# Binder variants against a plant protease inhibitor

The target is a protease inhibitor from flowering plants (Mesangiospermae), or possibly one domain of it.

Target sequence: MSSECHGKNAWPELVGTNGEYAASVIEKENTSVDAVVILDGIPVTADFRCDRVRVRVDRNGIVVKVPTIG

Starting minibinder sequence: SNQMQQFINALKVIRDMNFDKDIIKRMAKILRSYARKFMDSEDDRLIVVSALNTLIEKVEKAKSQKEIKKALQDAIDFLEKQ

Structure prediction before any mutation:
């Protein structure tokens, strides 16, 4: 069950920050995830993963959606 | 840009060489590291890194060479439109 992911699972405080900075904070705060920066609007796979946080950024590299495990 | 075209050309070579998915994932991660370290334009770097991150996801889930080649072609098409 995907709700069994461990540790912090959402980073609302990172919206508006630089995406690479946000990815580093995420990986520091939950060592079980990889944070990947992706330009918002690019289609991604529809699966769920406990070891992934997608960091959606605008063209300026600024986080535009709450990063979450998934 | 000239750097953007280098990434497009590299992906075209990878598409045409019929590598297995584990090798393609490794090559995409190497290209991503190269983009982070050496691309001059922050905008182009973000575009390339995003395309490569998306490629890695699609290749991870691919169940056939046809799906792998489509994932590579999607990345190429995305970069060519930028």
């Amino acid at each position: 069950m995907s709700s069994e992911c461990h540790g912090k699972n959402a980073w609302p405080e990172l919206v508006g920050t630089n995406g690479e900075y946000a990815a580093s904070v995420i990986e520091k705060e939950n060592t079980s995830v990889d944070a990947v920066v992706i330009l918002d609007g690019i289609p991604v796979t529809a699966d769920f993963r406990c070891d992934r946080v997608r960091v959606r950024v605008d063209r300026n590299g600024i986080v535009v959606k709450v990063p979450t495990i998934g | 840009s000239n750097q953007m075209q280098q990434f497009i050309n590299a992906l075209k070579v990878i598409r045409d060489m019929n590598f297995d998915k584990d090798i393609i994932k490794r090559m995409a991660k190497i290209l991503r590291s190269y983009a982070r370290k050496f691309m001059d334009s922050e905008d182009d770097r973000l575009i390339v890194v995003s395309a490569l991150n998306t490629l890695i996801e699609k290749v991870e889930k691919a169940k056939s060479q046809k799906e792998i080649k489509k994932a590579l072609q999607d990345a190429i098409d995305f970069l060519e439109k930028q």

Every structure and binding outcome described here comes from computational prediction rather than measurement.

## Binder helix 3 along the target's strands and loops

The first candidate has phenylalanine in place of Ser50, a binder residue that rests against target Ile38 and Leu39 and hydrogen-bonds to the Leu39 backbone. This variant is predicted to bind far more weakly than its parent, the starting design. No reliable bound arrangement emerges. The ring probably cannot fit where serine does, and it has no hydroxyl to offer the backbone.

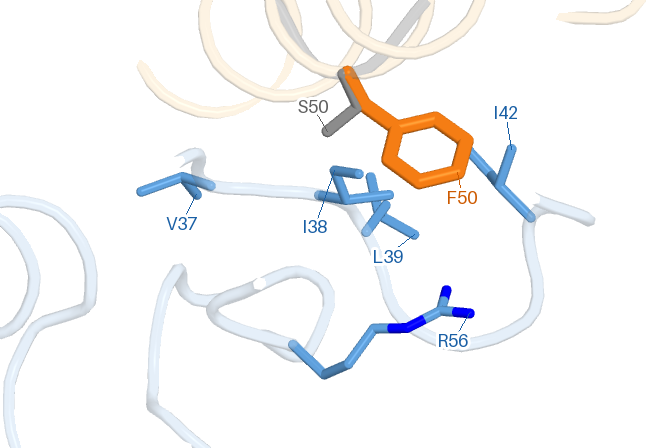
Phenylalanine (orange) in place of Ser50 (gray), overlaid on the parent's pose, with target Val37, Ile38, Leu39, Ile42 and Arg56 in blue. In every panel, a dashed line is a polar contact in that particular model; some don't hold up in repeat predictions, and the text doesn't count them.

The next candidate has aspartate in place of Glu60, which only grazes target Arg49. In summary, the edit is a predicted improvement, and this candidate becomes the parent. Asp60 forms a salt bridge with Arg49. Since the charge is unchanged, the shorter side chain probably holds its carboxylate in a better position for this loop arginine.

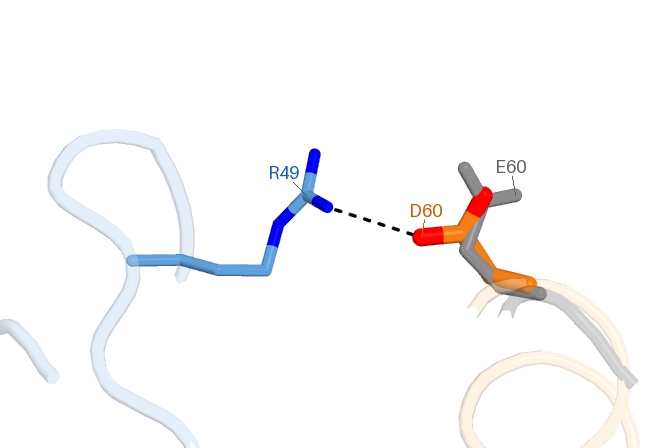
Aspartate in place of Glu60, with target Arg49.

Methionine in place of Thr54 alters a binder residue that lies against target Ile42. Should this edit be made, recognition of the target is expected to deteriorate. Met54 still meets Ile42, but binder Glu57 loses its packing against target Arg52. The longer side chain may disturb the fit one helical turn away.

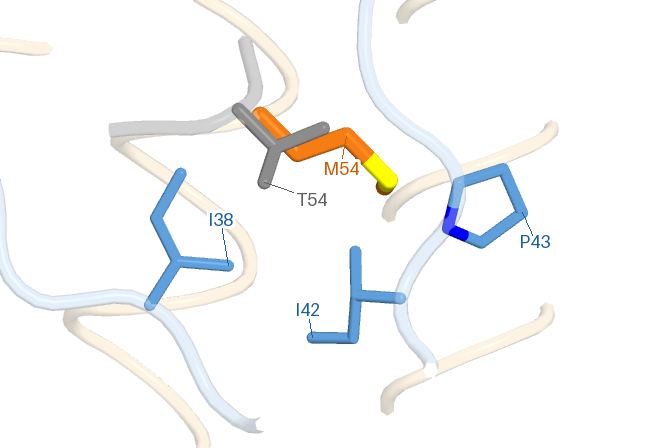
Methionine in place of Thr54, with target Ile38, Ile42 and Pro43.

Valine in place of Asn53 changes a residue that contacts target Val36 and Ile38 and hydrogen-bonds to the Val37 backbone. The variant is modelled as a weaker binder than the parent. Val53 keeps the packing but loses the hydrogen bond, which is the likely cost.

Neighboring contacts also shift. Binder Ser50 trades packing on target Leu39 for Ile42, binder Thr54 leaves Ile42 and hydrogen-bonds to the target's Pro43 backbone, and binder Glu57 packs against target Thr45 instead of Arg52.

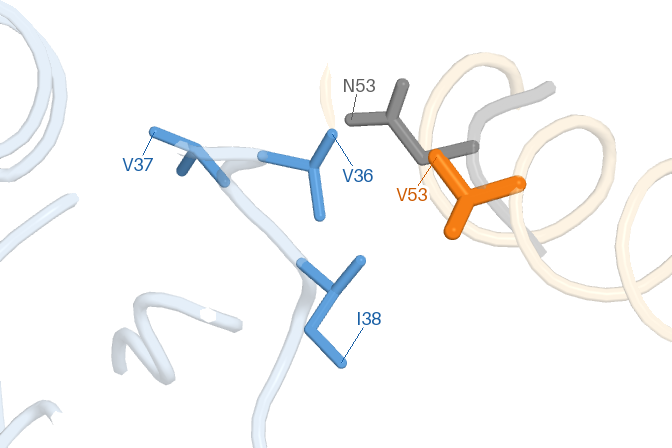
Valine in place of Asn53, with target Val36, Val37 and Ile38.

## The early and middle turns of helix 3

Lysine in place of Leu46 edits a binder side chain nestled against target Leu39, Val57 and Arg59. The predicted result is a large setback. The binder cannot be placed on the target with confidence. Lysine probably matches this largely nonpolar patch poorly in both shape and polarity, and it would bring a positive charge near Arg59.

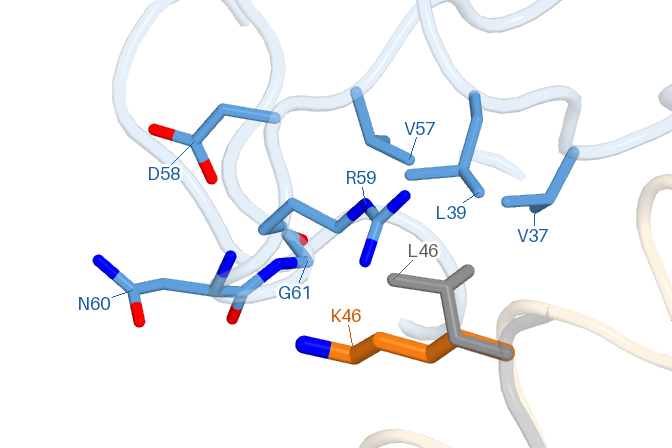
Lysine in place of Leu46, overlaid on the parent's pose, with target residues including Leu39, Val57 and Arg59.

Another candidate has histidine in place of Val49, which makes only marginal contact with target Val37. With this edit, recognition is expected to deteriorate sharply. The modelling gives no dependable complex, and so light an original contact does not explain the loss. There may be too little room for a larger, more polar ring.

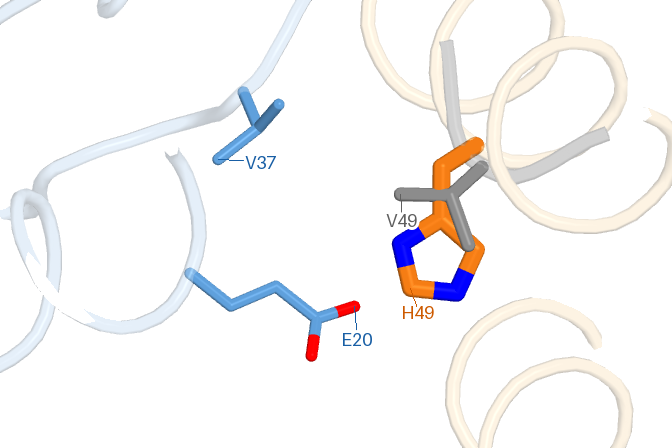
Histidine in place of Val49, with target Glu20 and Val37.

Tyrosine in place of Thr54 returns to the binder's contact with target Ile42. This variant is predicted to be a far weaker binder than the parent, and its position on the target is uncertain. Taken with methionine, the result suggests that position 54 has limited space and accommodates a rigid ring even less readily than a flexible chain.

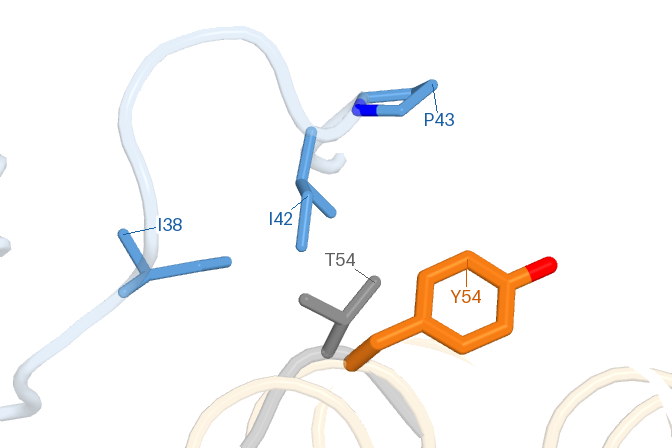
Tyrosine in place of Thr54, with target Ile38, Ile42 and Pro43.

Phenylalanine in place of Leu46 puts an aromatic ring where leucine meets target Leu39, Val57 and Arg59. The edit amounts to a large computed setback, with no convincing binding geometry. Nonpolar character alone appears insufficient here, perhaps because a broad, flat ring cannot occupy the space that suits leucine.

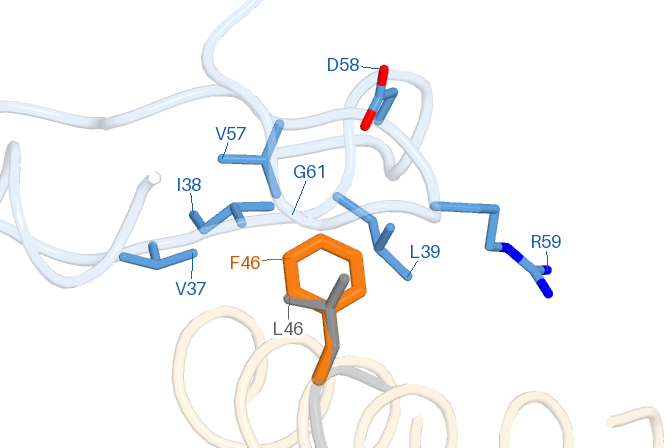
Phenylalanine in place of Leu46, overlaid on the parent's pose, with target residues including Leu39, Val57 and Arg59.

## The target's arginines and the surface around Leu39

Glycine in place of Glu57 changes a binder residue that hydrogen-bonds to the backbone and side chain of target Thr45, leans on Arg52, and forms salt bridges with Arg52 and Arg54. Should the edit be made, predicted recognition deteriorates greatly. No well-defined complex results. Glycine has no side chain to make these interactions, and its flexibility may also weaken the helix.

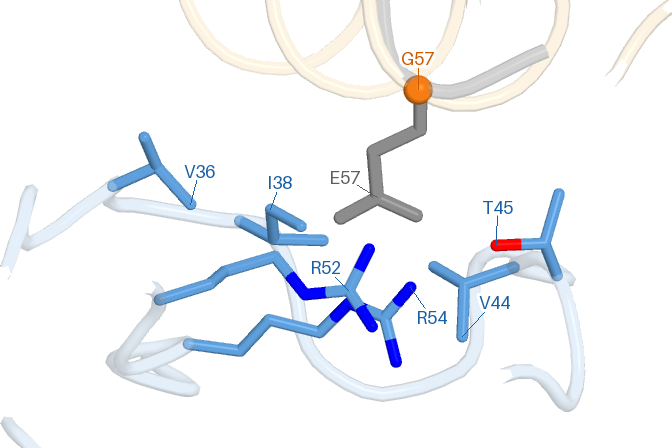
Glycine in place of Glu57, with target residues including Thr45, Arg52 and Arg54.

Arginine in place of Asp43 reverses the charge of a binder residue that just brushes target Arg59. The variant is predicted to be a far stronger binder than the parent, and it becomes the new parent. Arg43 sits close to the like-charged Arg59, so the contacts do not explain the gain. One possibility is an effect within the binder, where the edit breaks up an acidic stretch near the start of helix 3.

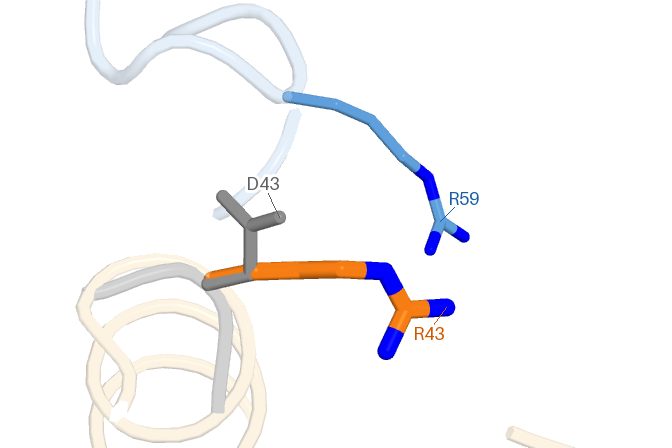
Arginine in place of Asp43, with target Arg59.

Leucine in place of Ser50 revisits the residue that touches target Ile38 and Leu39 and bonds to the Leu39 backbone. Overall, this is a large predicted setback. As with phenylalanine, no trustworthy pose is found, which suggests that this close approach to the target strand calls for a small hydrogen-bonding side chain.

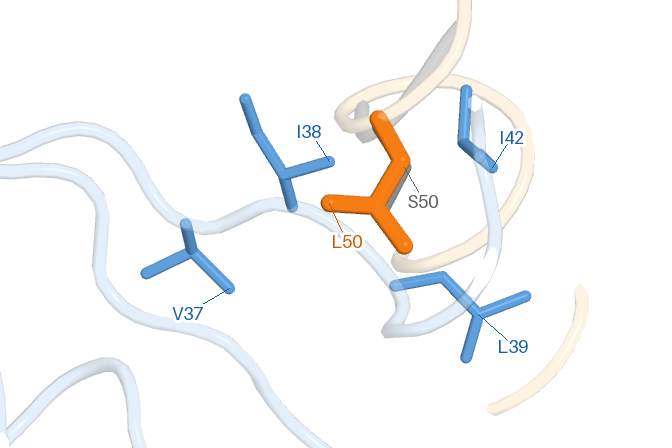
Leucine in place of Ser50, overlaid on the parent's pose, with target Val37, Ile38, Leu39 and Ile42.

Isoleucine in place of Leu46 moves the branch point of the side chain facing target Leu39, Val57 and Arg59. With this edit, recognition is expected to continue essentially unaltered, and the parent keeps leucine. Ile46 retains target Leu39 but touches Asn60 and Gly61 instead of Val57 and Arg59. An aliphatic residue of the same size apparently finds comparable packing.

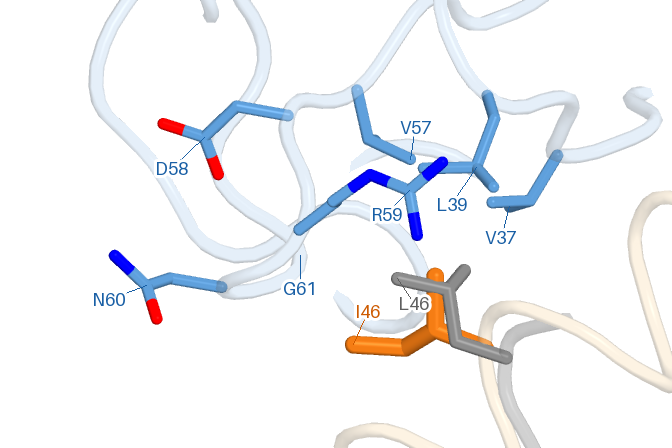
Isoleucine in place of Leu46, with target residues including Leu39, Val57, Arg59, Asn60 and Gly61.

## The target's Thr45 loop and Val36 to Leu39 strand

Leucine in place of Lys61 alters a binder residue lying against target Thr45 and Asp47. This variant is modelled as a stronger binder than the parent and is carried forward. Leu61 touches the same residues, so no new partner accounts for the gain. The contact may depend more on nonpolar packing than on charge, with leucine supplying it from a less flexible side chain.

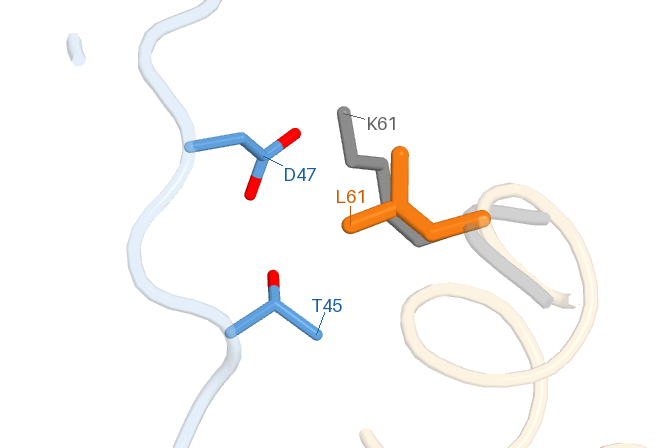
Leucine in place of Lys61, with target Thr45 and Asp47.

Serine in place of Asn53 shortens the residue that meets target Val36 and Ile38 and bonds to the Val37 backbone. The computed outcome is a setback. Ser53 keeps only the Ile38 contact, and binder Glu57 no longer packs against target Arg52. Both serine and valine lose the backbone bond, suggesting that this position needs asparagine's reach as well as its polarity.

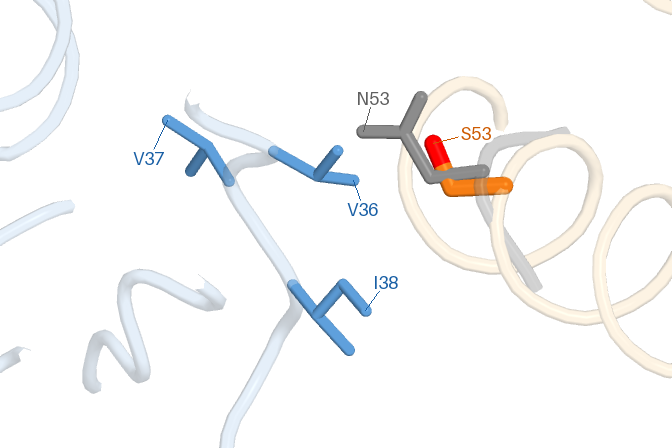
Serine in place of Asn53, with target Val36, Val37 and Ile38.

Arginine in place of Glu57 reverses the charge of the binder residue that engages target Thr45, Arg52 and Arg54. Should this edit be made, recognition is predicted to deteriorate severely. The modelling does not settle on a credible complex. As with glycine, losing the carboxylate is the probable cause, here perhaps compounded by repulsion from the target arginines.

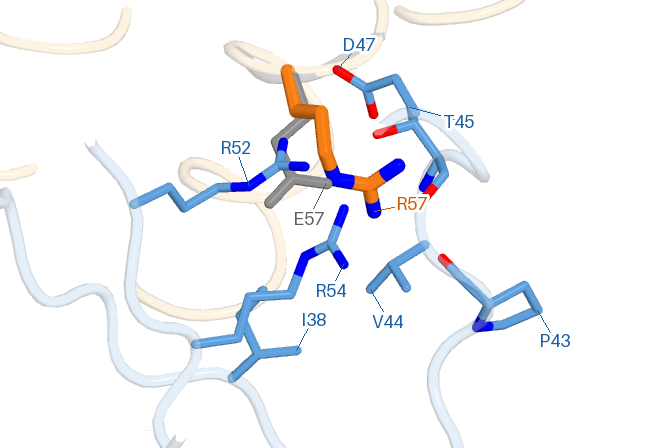
Arginine in place of Glu57, overlaid on the parent's pose, with target residues including Thr45, Arg52 and Arg54.

Aspartate in place of Ser50 introduces a charge where serine contacts target Ile38 and Leu39 and bonds to the Leu39 backbone. The variant is predicted to bind far more weakly than the parent. The binder adopts a different pose, in which Asp50 has no consistent target partner. A carboxylate is probably costly to bury here, and it cannot donate a hydrogen bond as serine can.

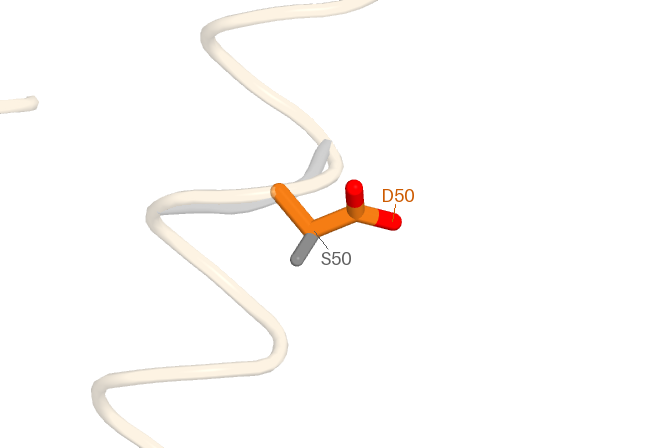
Aspartate in place of Ser50, with the parent overlaid on the new pose and no target residue near enough to draw.

## The complete interface

The best design overall has arginine in place of Asp43, aspartate in place of Glu60 and leucine in place of Lys61. It is predicted to bind far better than the starting design, and its interface is modelled with confidence.

Final sequence: SNQMQQFINALKVIRDMNFDKDIIKRMAKILRSYARKFMDSERDRLIVVSALNTLIEKVDLAKSQKEIKKALQDAIDFLEKQ

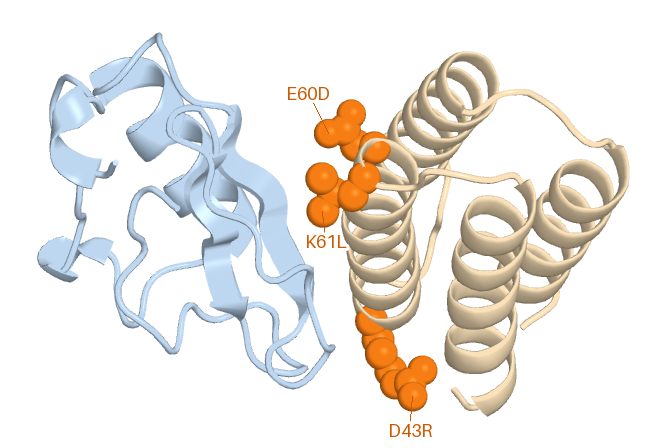
The final complex, with the target in pale blue, the binder in pale orange and the side chains that differ from the start as orange spheres.

The predictions favor a helix anchored by binder positions 46, 50, 53 and 57. Position 46 suits leucine or isoleucine against target Leu39. Serine at 50 and asparagine at 53 hydrogen-bond to the backbone of the target strand, while glutamate at 57 engages target Thr45, Arg52 and Arg54. Between these anchors, the compact Val49 and Thr54 are preferred to the larger residues tried.

Toward the ends of the helix, the predictions favor aspartate at 60 opposite target Arg49, leucine at 61 against target Thr45 and Asp47, and, for unclear reasons, arginine at 43. Binder Phe78 and Gln82 also contact target Ile42 and Arg59, respectively, but no candidate tests them.

The edits to avoid, on these predictions, are added bulk at 49, 50 or 54, lysine or phenylalanine at 46, a negative charge at 50, and those that give up the backbone hydrogen bond at 53 or the carboxylate at 57.